Researcher: How can a helical binder cover a set of strands where greasy side chains lie among polar ones that need water or a hydrogen-bond partner? That is the problem posed by this site on a lipocalin-like domain-containing protein from Spirosoma.

The target sequence: MKKYYAFLVLLGIGFAACTKNNDVAPDSSSRIAGTYQLTYIRQDSADVVDSLVLPYIVGGQTVISGTITATRIAGTTPTDSLAVSLTVQGQASTSPLGRVEVRTNGNSYDLYSGTDKVGTADGTNIEIDTDPANTQTFRLVLRGKK

The starting minibinder, of 71 residues: SDEILIEGFDEALERGDFIALAIILNYLSPDSLEYLEERLEEKIKGGDPRKYQMYKFIFEIIRRRRRELRR

Predicted structure:
């Protein structure tokens, strides 16, 4: 009962409009902004859980690496646009993950899509989790570190 | 050249790193996919029976990918 078709979801995640930012005073959206090196992917599809530590190295050479990029969007609510990029043998492919509202939570930040918490960040580490309550058949977890 | 990707595929197949397999498959040339299909067919015929279902599943994914690229 393994559902390997879920692997194709990695390249077709979400849609988001790109919005140019003007310079603004630092807030929570600016504190998490930047490029994080992707260190971990987990994908749940039905009863199958798969994970991968990145960079994926074979014979001393990096075969797969990636990044998570958080880009501040100007506005009244602290918001970042998220994207994931995978590099395979020097070819990069970037997929938008959507926009998140960035809410301060103590010494870190919670990332929200609407009313759903979909991640955390602290300016050095970021984690995205599309279904942290584990209520659906598909779940994608991405971790990045600066 | 696909040599590094084929090595990566072989390592991922041996270790059961399915996310890596799925990613690599999107970057392999039609000639490389044909080569890997033939090797998987050999593994299905004479390989470890505990891995038969995995090899068969990956084999069918490669065949589908090849059909997509010939269109």
């Amino acid at each position: 009962m393994k559902k390997y078709y879920a692997f194709l979801v990695l390249l077709g995640i979400g849609f988001a409009a790109c919005t140019k930012n003007n310079d603004v005073a630092p807030d929570s959206s600016s504190r998490i902004a930047g490029t994080y090196q992707l260190t971990y992917i987990r994908q749940d599809s039905a009863d199958v859980v798969d994970s991968l530590v990145l960079p994926y190295i074979v014979g001393g050479q990096t075969v797969i690496s990636g990044t998570i990029t958080a880009t501040r969007i100007a506005g009244t609510t602290p918001t970042d646009s998220l994207a994931v990029s995978l590099t395979v043998q020097g070819q990069a492919s970037t997929s938008p993950l959507g926009r998140v509202e960035v809410r301060t939570n103590g010494n870190s930040y919670d990332l929200y899509s609407g009313t759903d918490k979909v991640g955390t960040a602290d300016g050095t580490n970021i984690e995205i989790d599309t279904d942290p309550a584990n209520t659906q058949t598909f779940r994608l977890v991405l971790r990045g570190k600066k | 050249s696909d040599e590094i990707l084929i090595e990566g595929f072989d390592e991922a197949l041996e270790r059961g790193d399915f996310i890596a397999l799925a990613i690599i498959l999107n970057y392999l040339s039609p000639d490389s996919l044909e080569y890997l299909e033939e090797r998987l067919e050999e593994k299905i015929k004479g390989g470890d029976p505990r891995k038969y279902q995995m090899y068969k599943f990956i084999f069918e994914i490669i065949r589908r990918r090849r059909r997509e690229l010939r269109r």

Modeller: The structures here are computed, so every effect on binding is a prediction, not a measurement. Each step mutates the best binder so far, the template.

Researcher: In binder helix 1, E11Q and A12N change residues resting on target Val58 and Tyr56, respectively. Is predicted binding stronger or weaker?

Modeller: Weaker, so the template stays. The variant has no reliable pose. Asparagine may fit poorly against the tyrosine ring, but either mutation could be responsible.

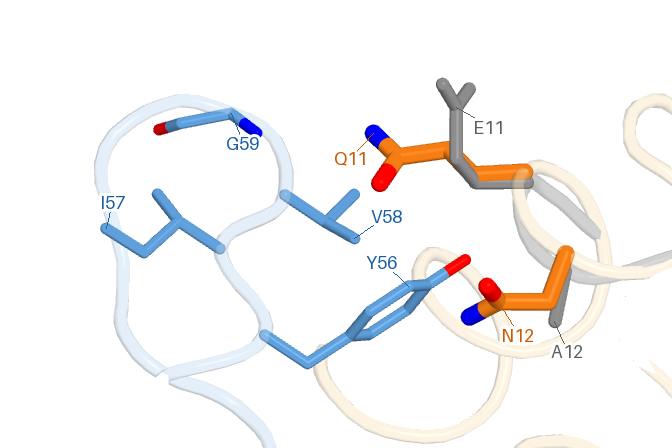
E11Q and A12N on the earlier pose near target Tyr56 and Val58, with old side chains gray, new ones orange and target residues blue. Each close-up shows one of several predicted models, with close polar atoms joined by dashes; some don't hold up in repeat predictions, and the text doesn't count them.

Researcher: Q53R changes a helix 4 glutamine with no steady target contact. If built, would the variant be expected to beat the template?

Modeller: Most likely, yes, and it becomes the template. The arginine has no lasting contact either, so the contacts leave the gain unexplained.

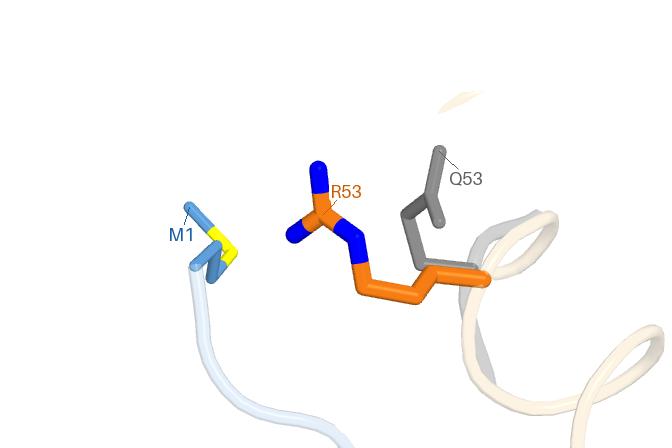
Q53R, shown with target Met1.

Researcher: Binder Ala20 sits against target Leu52 and Tyr56, and binder Phe57 against target Tyr4 and Tyr5. Do A20P and F57A make a weaker binder in the model?

Modeller: Yes, far weaker, and both are dropped. No trustworthy pose emerges. Proline lacks a backbone NH and may distort helix 2, though losing the aromatic ring could also matter.

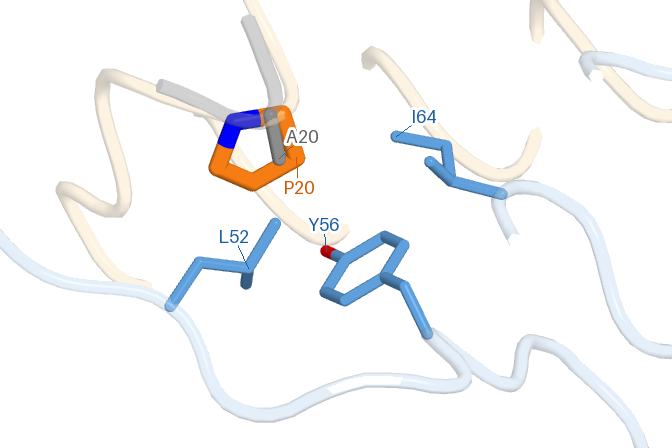
A20P beside target Leu52, Tyr56 and Ile64.

Researcher: I4M replaces a helix 1 isoleucine touching target Gln61. Would one anticipate poorer binding than the template's?

Modeller: Yes, much weaker binding is anticipated, so isoleucine stays. The binder can no longer be placed with confidence. Perhaps flexible methionine settles here less readily than a branched side chain.

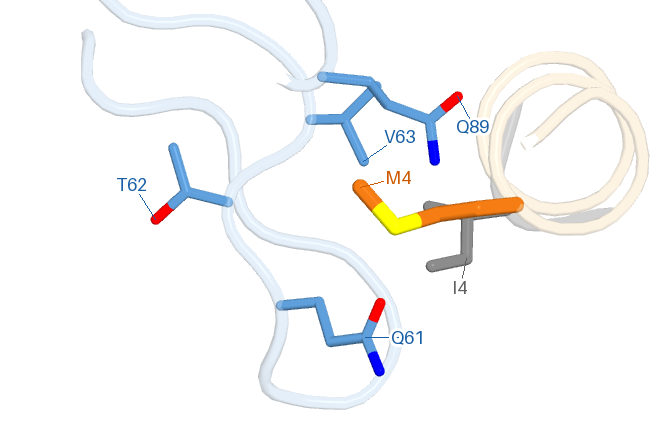
I4M near target Gln61, Val63 and Gln89.

Researcher: I19W, A20I and Y27Q all lie in helix 2. Ile19 touches target Ile41, Asp50, Ser51 and Leu52; Ala20 meets target Leu52 and Tyr56; Tyr27 covers target Val88 and Gln91. What is the expected affinity change?

Modeller: A large decrease, and none is kept. There is no dependable pose. Extra bulk at positions 19 and 20 may crowd the strands, but that cannot be separated from losing the ring at 27.

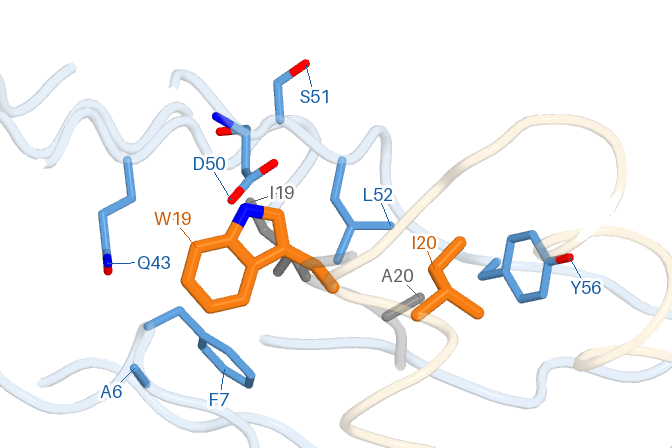
I19W and A20I with target Asp50, Ser51, Leu52 and Tyr56.

Researcher: Binder Asp17, in a loop, leans on target Leu52 and Tyr56 and hydrogen-bonds to the latter. Does D17G leave predicted binding unchanged?

Modeller: No, it rises greatly, giving a new template. Gly17 only grazes target Asp50, but the pose shifts. The backbones of binder Gly8 and Phe18 now hydrogen-bond to target Tyr56 and Asp50, respectively. Binder Ile4 reaches target Val58, while binder Ala12 loses its packing against target Tyr56. Removing the side chain and loosening the loop probably let the binder seat itself better, so even a hydrogen-bonding residue can be worth replacing.

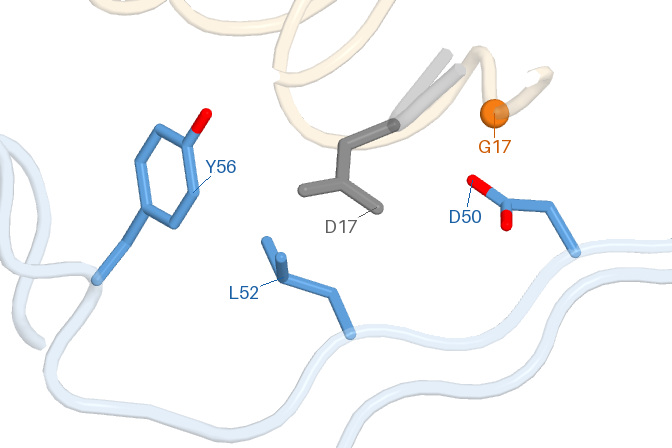
D17G near target Asp50, Leu52 and Tyr56.

Researcher: Binder Phe18 now lies against target Gln43, Val48, Val49 and Asp50. With F18Y, is modelled binding stronger or weaker?

Modeller: Neither; about equal, so the template stands. Tyrosine keeps target Val48 and Asp50, including the backbone bond, though binder Ile24 loses touch with target Ile64. The added hydroxyl seems to offer little.

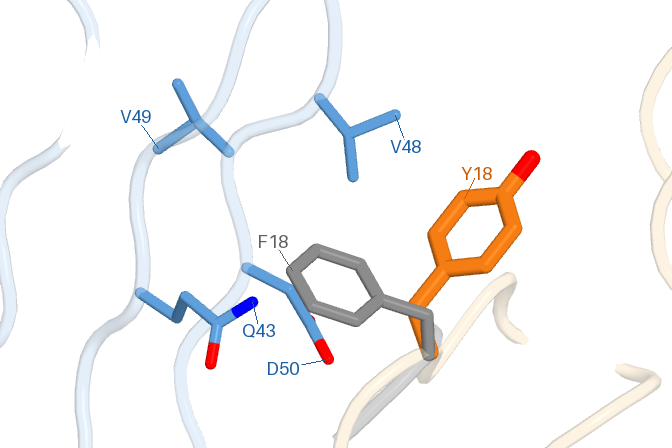
F18Y with target Gln43, Val48, Val49 and Asp50.

Researcher: E38K reverses a charge in helix 3, at a glutamate with no regular target partner. Would that variant be predicted to outdo the template?

Modeller: Probably not; they would be even, and glutamate stays. Lysine finds no partner either, which may be why the charge matters little.

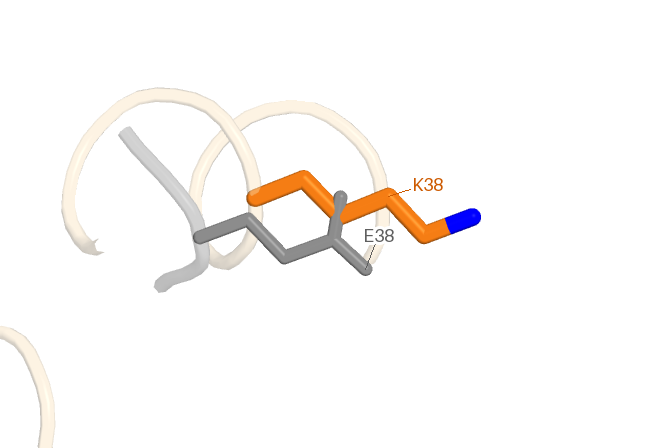
E38K, with no target residue close enough to draw.

Researcher: F18S removes the ring lying on target Gln43 and Val48 through Asp50, and I19L reshapes a side chain touching target Ile41 through Gln43 and Asp50 through Leu52. Is the pair predicted to weaken binding?

Modeller: Yes, severely, and neither is retained. Both backbone bonds to target Asp50 survive, and Ser18 adds a hydrogen bond to it. However, the ring's packing is gone, Leu19 misses target Arg42, and binder Ile4 and Ile24 lose target Val58 and Ile64, respectively. An extra polar bond apparently cannot replace that packing.

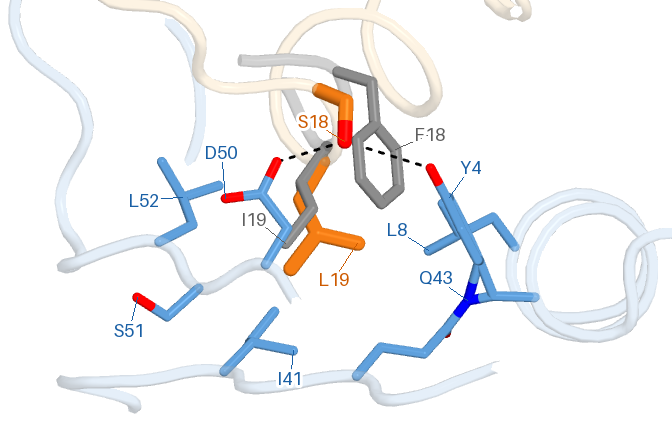
I19L and F18S near target Ile41, Gln43 and Asp50, with the old binder laid onto the new pose.

Researcher: I24A trims a residue touching target Val63 and Ile64, and F57I alters one now resting on target Val48. Would one anticipate weaker binding?

Modeller: Yes, far weaker binding is anticipated, so the template holds. The pose becomes uncertain. Alanine may leave a hydrophobic patch uncovered, although F57I could contribute.

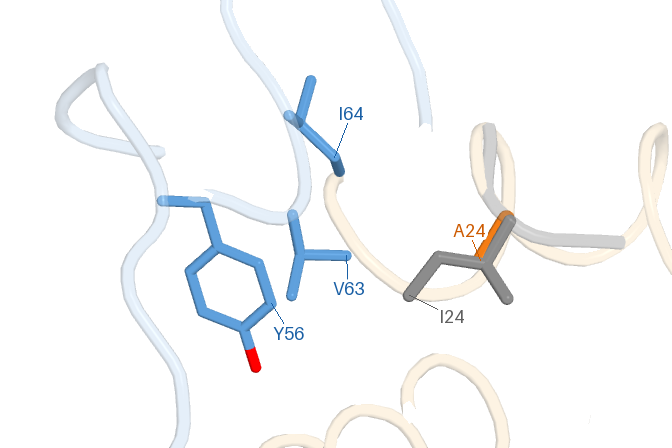
I24A on the earlier pose, with target Tyr56, Val63 and Ile64.

Researcher: Binder Leu5 meets target Gln89, and binder Ile23 meets target Ile64 and Leu86. What affinity change is expected from L5I with I23M?

Modeller: A steep decrease; both are discarded. No convincing pose remains. Both mutations preserve hydrophobicity, which suggests that shape matters at one or both positions.

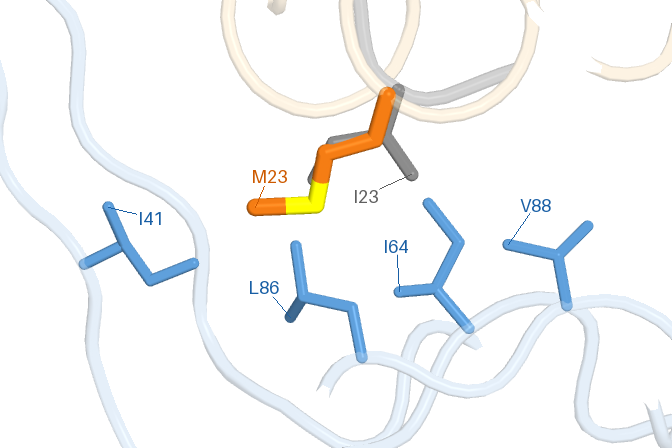
I23M on the earlier pose, with target Ile41, Ile64, Leu86 and Val88.

Researcher: Binder Ile19 spans the strands bearing target Ile41 and Leu52, Arg53 brushes target Asp47 and Val48, and Phe57 rests on target Val48. Do I19A, R53K and F57R leave computed binding unchanged?

Modeller: No, it falls sharply, and none carries forward. The binder's placement is unreliable. Losing the extensive packing of Ile19 is a plausible cause, but this step does not isolate it.

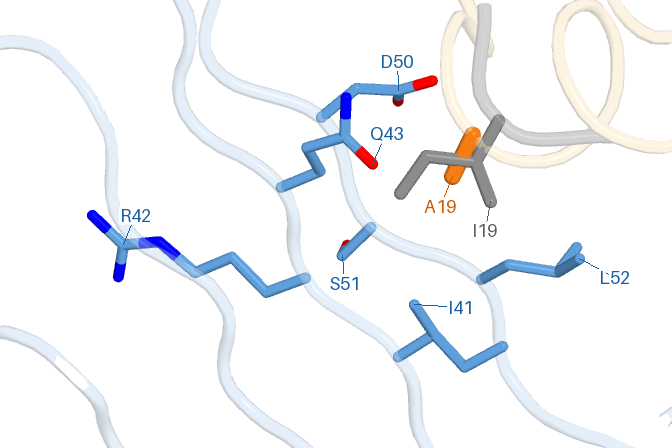
I19A with target Ile41, Gln43, Asp50 and Leu52.

Researcher: Y27M replaces the ring over target Val88 and Gln91, and F57Q the ring on target Val48. Stronger or weaker, by prediction?

Modeller: Much weaker, so both rings stay. Met27 keeps the same partners, Gln57 only skims target Asp47 and Val48, and binder Ile24 loses target Val63. A flat ring at 27 may support helix 2 better than a flexible chain, though F57Q could share the blame.

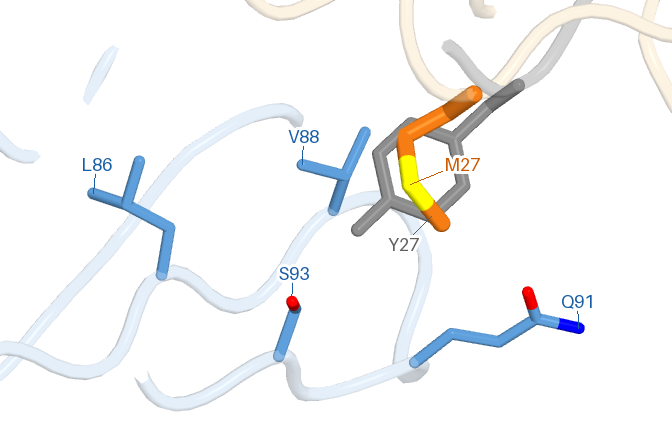
Y27M near target Leu86, Val88, Gln91 and Ser93.

Researcher: R15K changes a helix 1 arginine with no persistent target contact. If made, would it be expected to beat the template?

Modeller: Probably not; they would tie, and arginine remains. Lysine also stays off the target and keeps the charge, so presumably little changes.

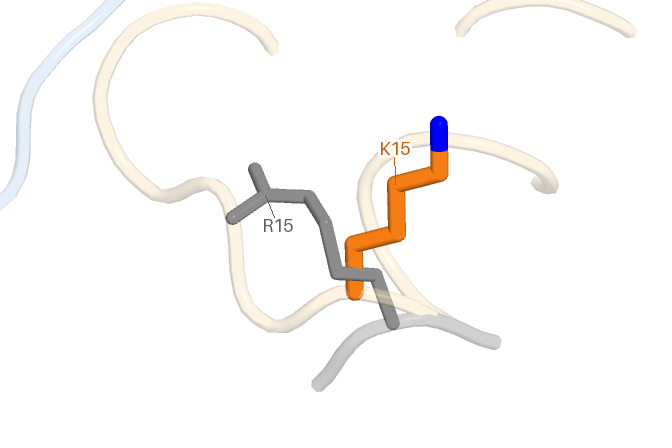
R15K, with the old binder laid onto the new pose and no target residue near enough to draw.

Researcher: Binder Ile4 now touches target Val58 and Gln61. Does I4L weaken modelled binding?

Modeller: Not weaker, just equivalent, so the template is unchanged. Leucine keeps those partners and adds target Val63. A branched hydrophobic side chain may be what suits this position, although methionine was tried on an earlier template.

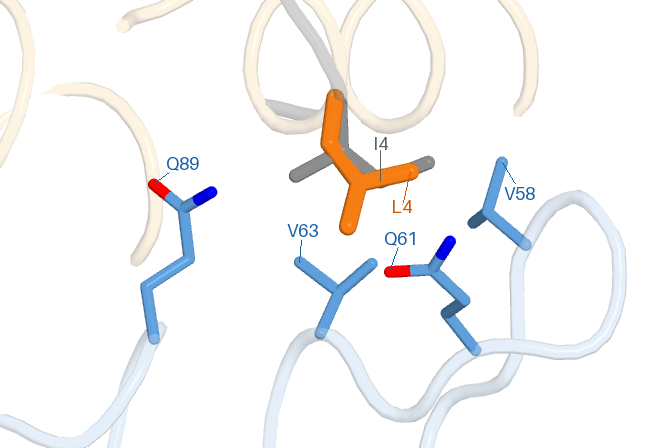
I4L near target Val58, Gln61 and Val63, with the old binder laid onto the new pose.

Researcher: L5K, F18Y and Y27F come together. Leu5 touches target Gln89, Phe18 target Gln43 and Val48 through Asp50, and Tyr27 target Val88 and Gln91. Would one anticipate poorer binding?

Modeller: No, one would anticipate better binding, and all three enter the template. Lys5 lies along target Val88 and Gln89 and hydrogen-bonds to Gln91. Phe27 keeps its partners and adds target Ala92 and Ser93. Tyr18 holds target Val48 and Asp50, while binder Ile4 loses target Val58. Since F18Y alone is neutral, the gain likely involves the other mutations: lysine offers a greasy stem with a polar tip, and a ring without its hydroxyl may lie closer to the strand.

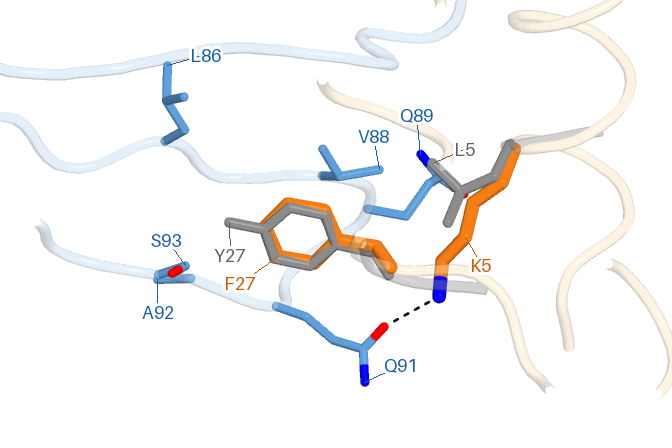
Y27F and L5K near target Val88, Gln89, Gln91 and Ser93, with the old binder laid onto the new pose.

Researcher: L21M in helix 2 and E60K in helix 4 change residues without stable target contacts. What is the expected affinity change?

Modeller: An increase, and both join the template. Neither new residue engages the target steadily, so the contacts do not explain it, and neither can be credited alone.

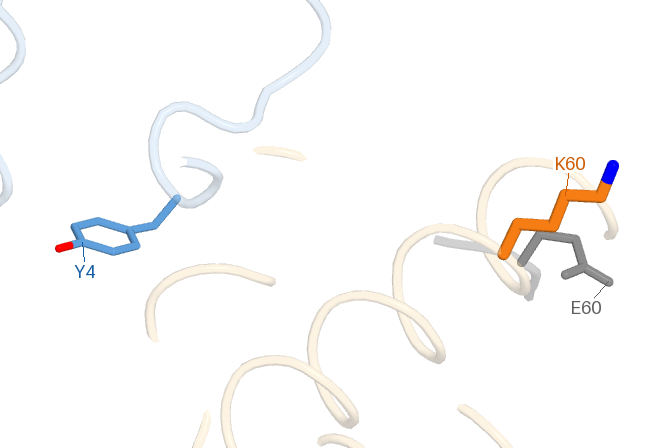
E60K, shown with target Tyr4.

Researcher: In this template, binder Phe57 has no steady hold on the target. Does F57A leave predicted binding unchanged?

Modeller: Yes, essentially unchanged, and the template keeps phenylalanine. Alanine just brushes target Val48. The ring looks dispensable here, which casts suspicion on the mutations that accompanied earlier changes at 57, although it did touch the target in those templates.

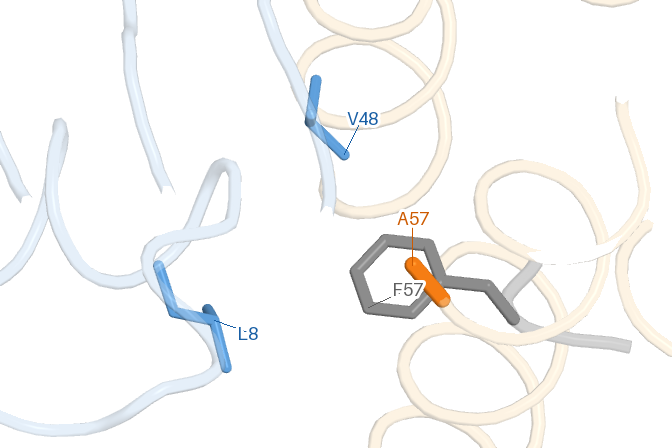
F57A with target Leu8 and Val48.

Researcher: L25A in helix 2 and F59L in helix 4 shrink residues that make no consistent target contact. Is computed binding stronger or weaker?

Modeller: Far weaker, and both are rejected. No credible pose is found, and target contacts offer no explanation. These side chains may help hold the binder's own helices together.

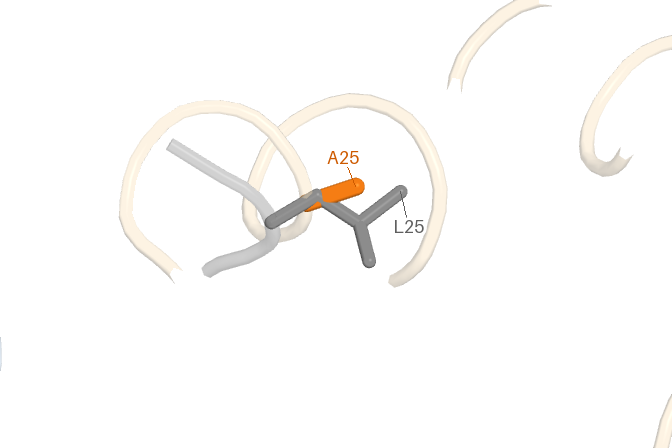
L25A on the earlier pose, with no target residue close enough to draw.

Researcher: Which design is best overall?

Modeller: The one carrying L5K, D17G, F18Y, L21M, Y27F, Q53R and E60K. It has a confidently modelled interface and is predicted to bind far better than the start.

Its sequence: SDEIKIEGFDEALERGGYIAMAIILNFLSPDSLEYLEERLEEKIKGGDPRKYRMYKFIFKIIRRRRRELRR

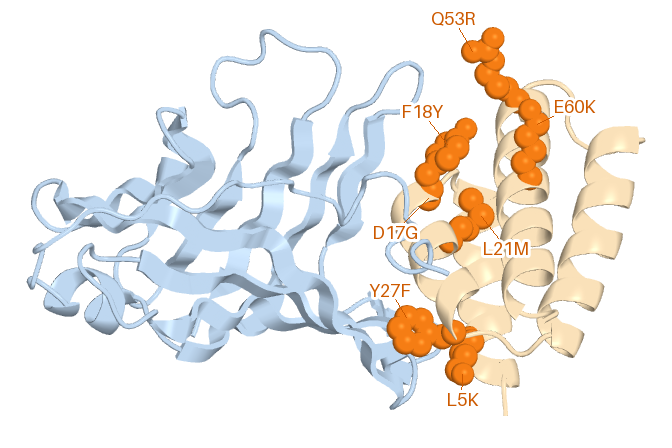
The final complex, with the target pale blue, the binder pale orange and side chains that differ from the start as orange spheres.

Researcher: What does this target want from a binder?

Modeller: The predictions favor a closely fitted hydrophobic face on helix 2. That means Ile19 across target Ile41 and Leu52, small Ala20 against target Leu52 and Tyr56, Ile23 on target Ile64 and Leu86, Ile24 on target Val63 and Ile64, and Phe27 over target Val88 and Gln91 through Ser93. Either phenylalanine or tyrosine serves at binder position 18.

Around that face, they favor glycine at 17, backbone hydrogen bonds to target Asp50 and Tyr56, and isoleucine or leucine at 4. Lysine at 5, reaching target Gln91, belongs to a favored combination. Binder Arg53 and the pair Met21 and Lys60 help for reasons the contacts do not show.

They argue against methionine at 4. Less certainly, because these mutations come in groups, they disfavor shrinking 18, 19 or 24, enlarging 19 or 20, asparagine at 12, proline at 20, methionine at 23, losing the ring at 27, and trimming binder Leu25 and Phe59, which may support the fold.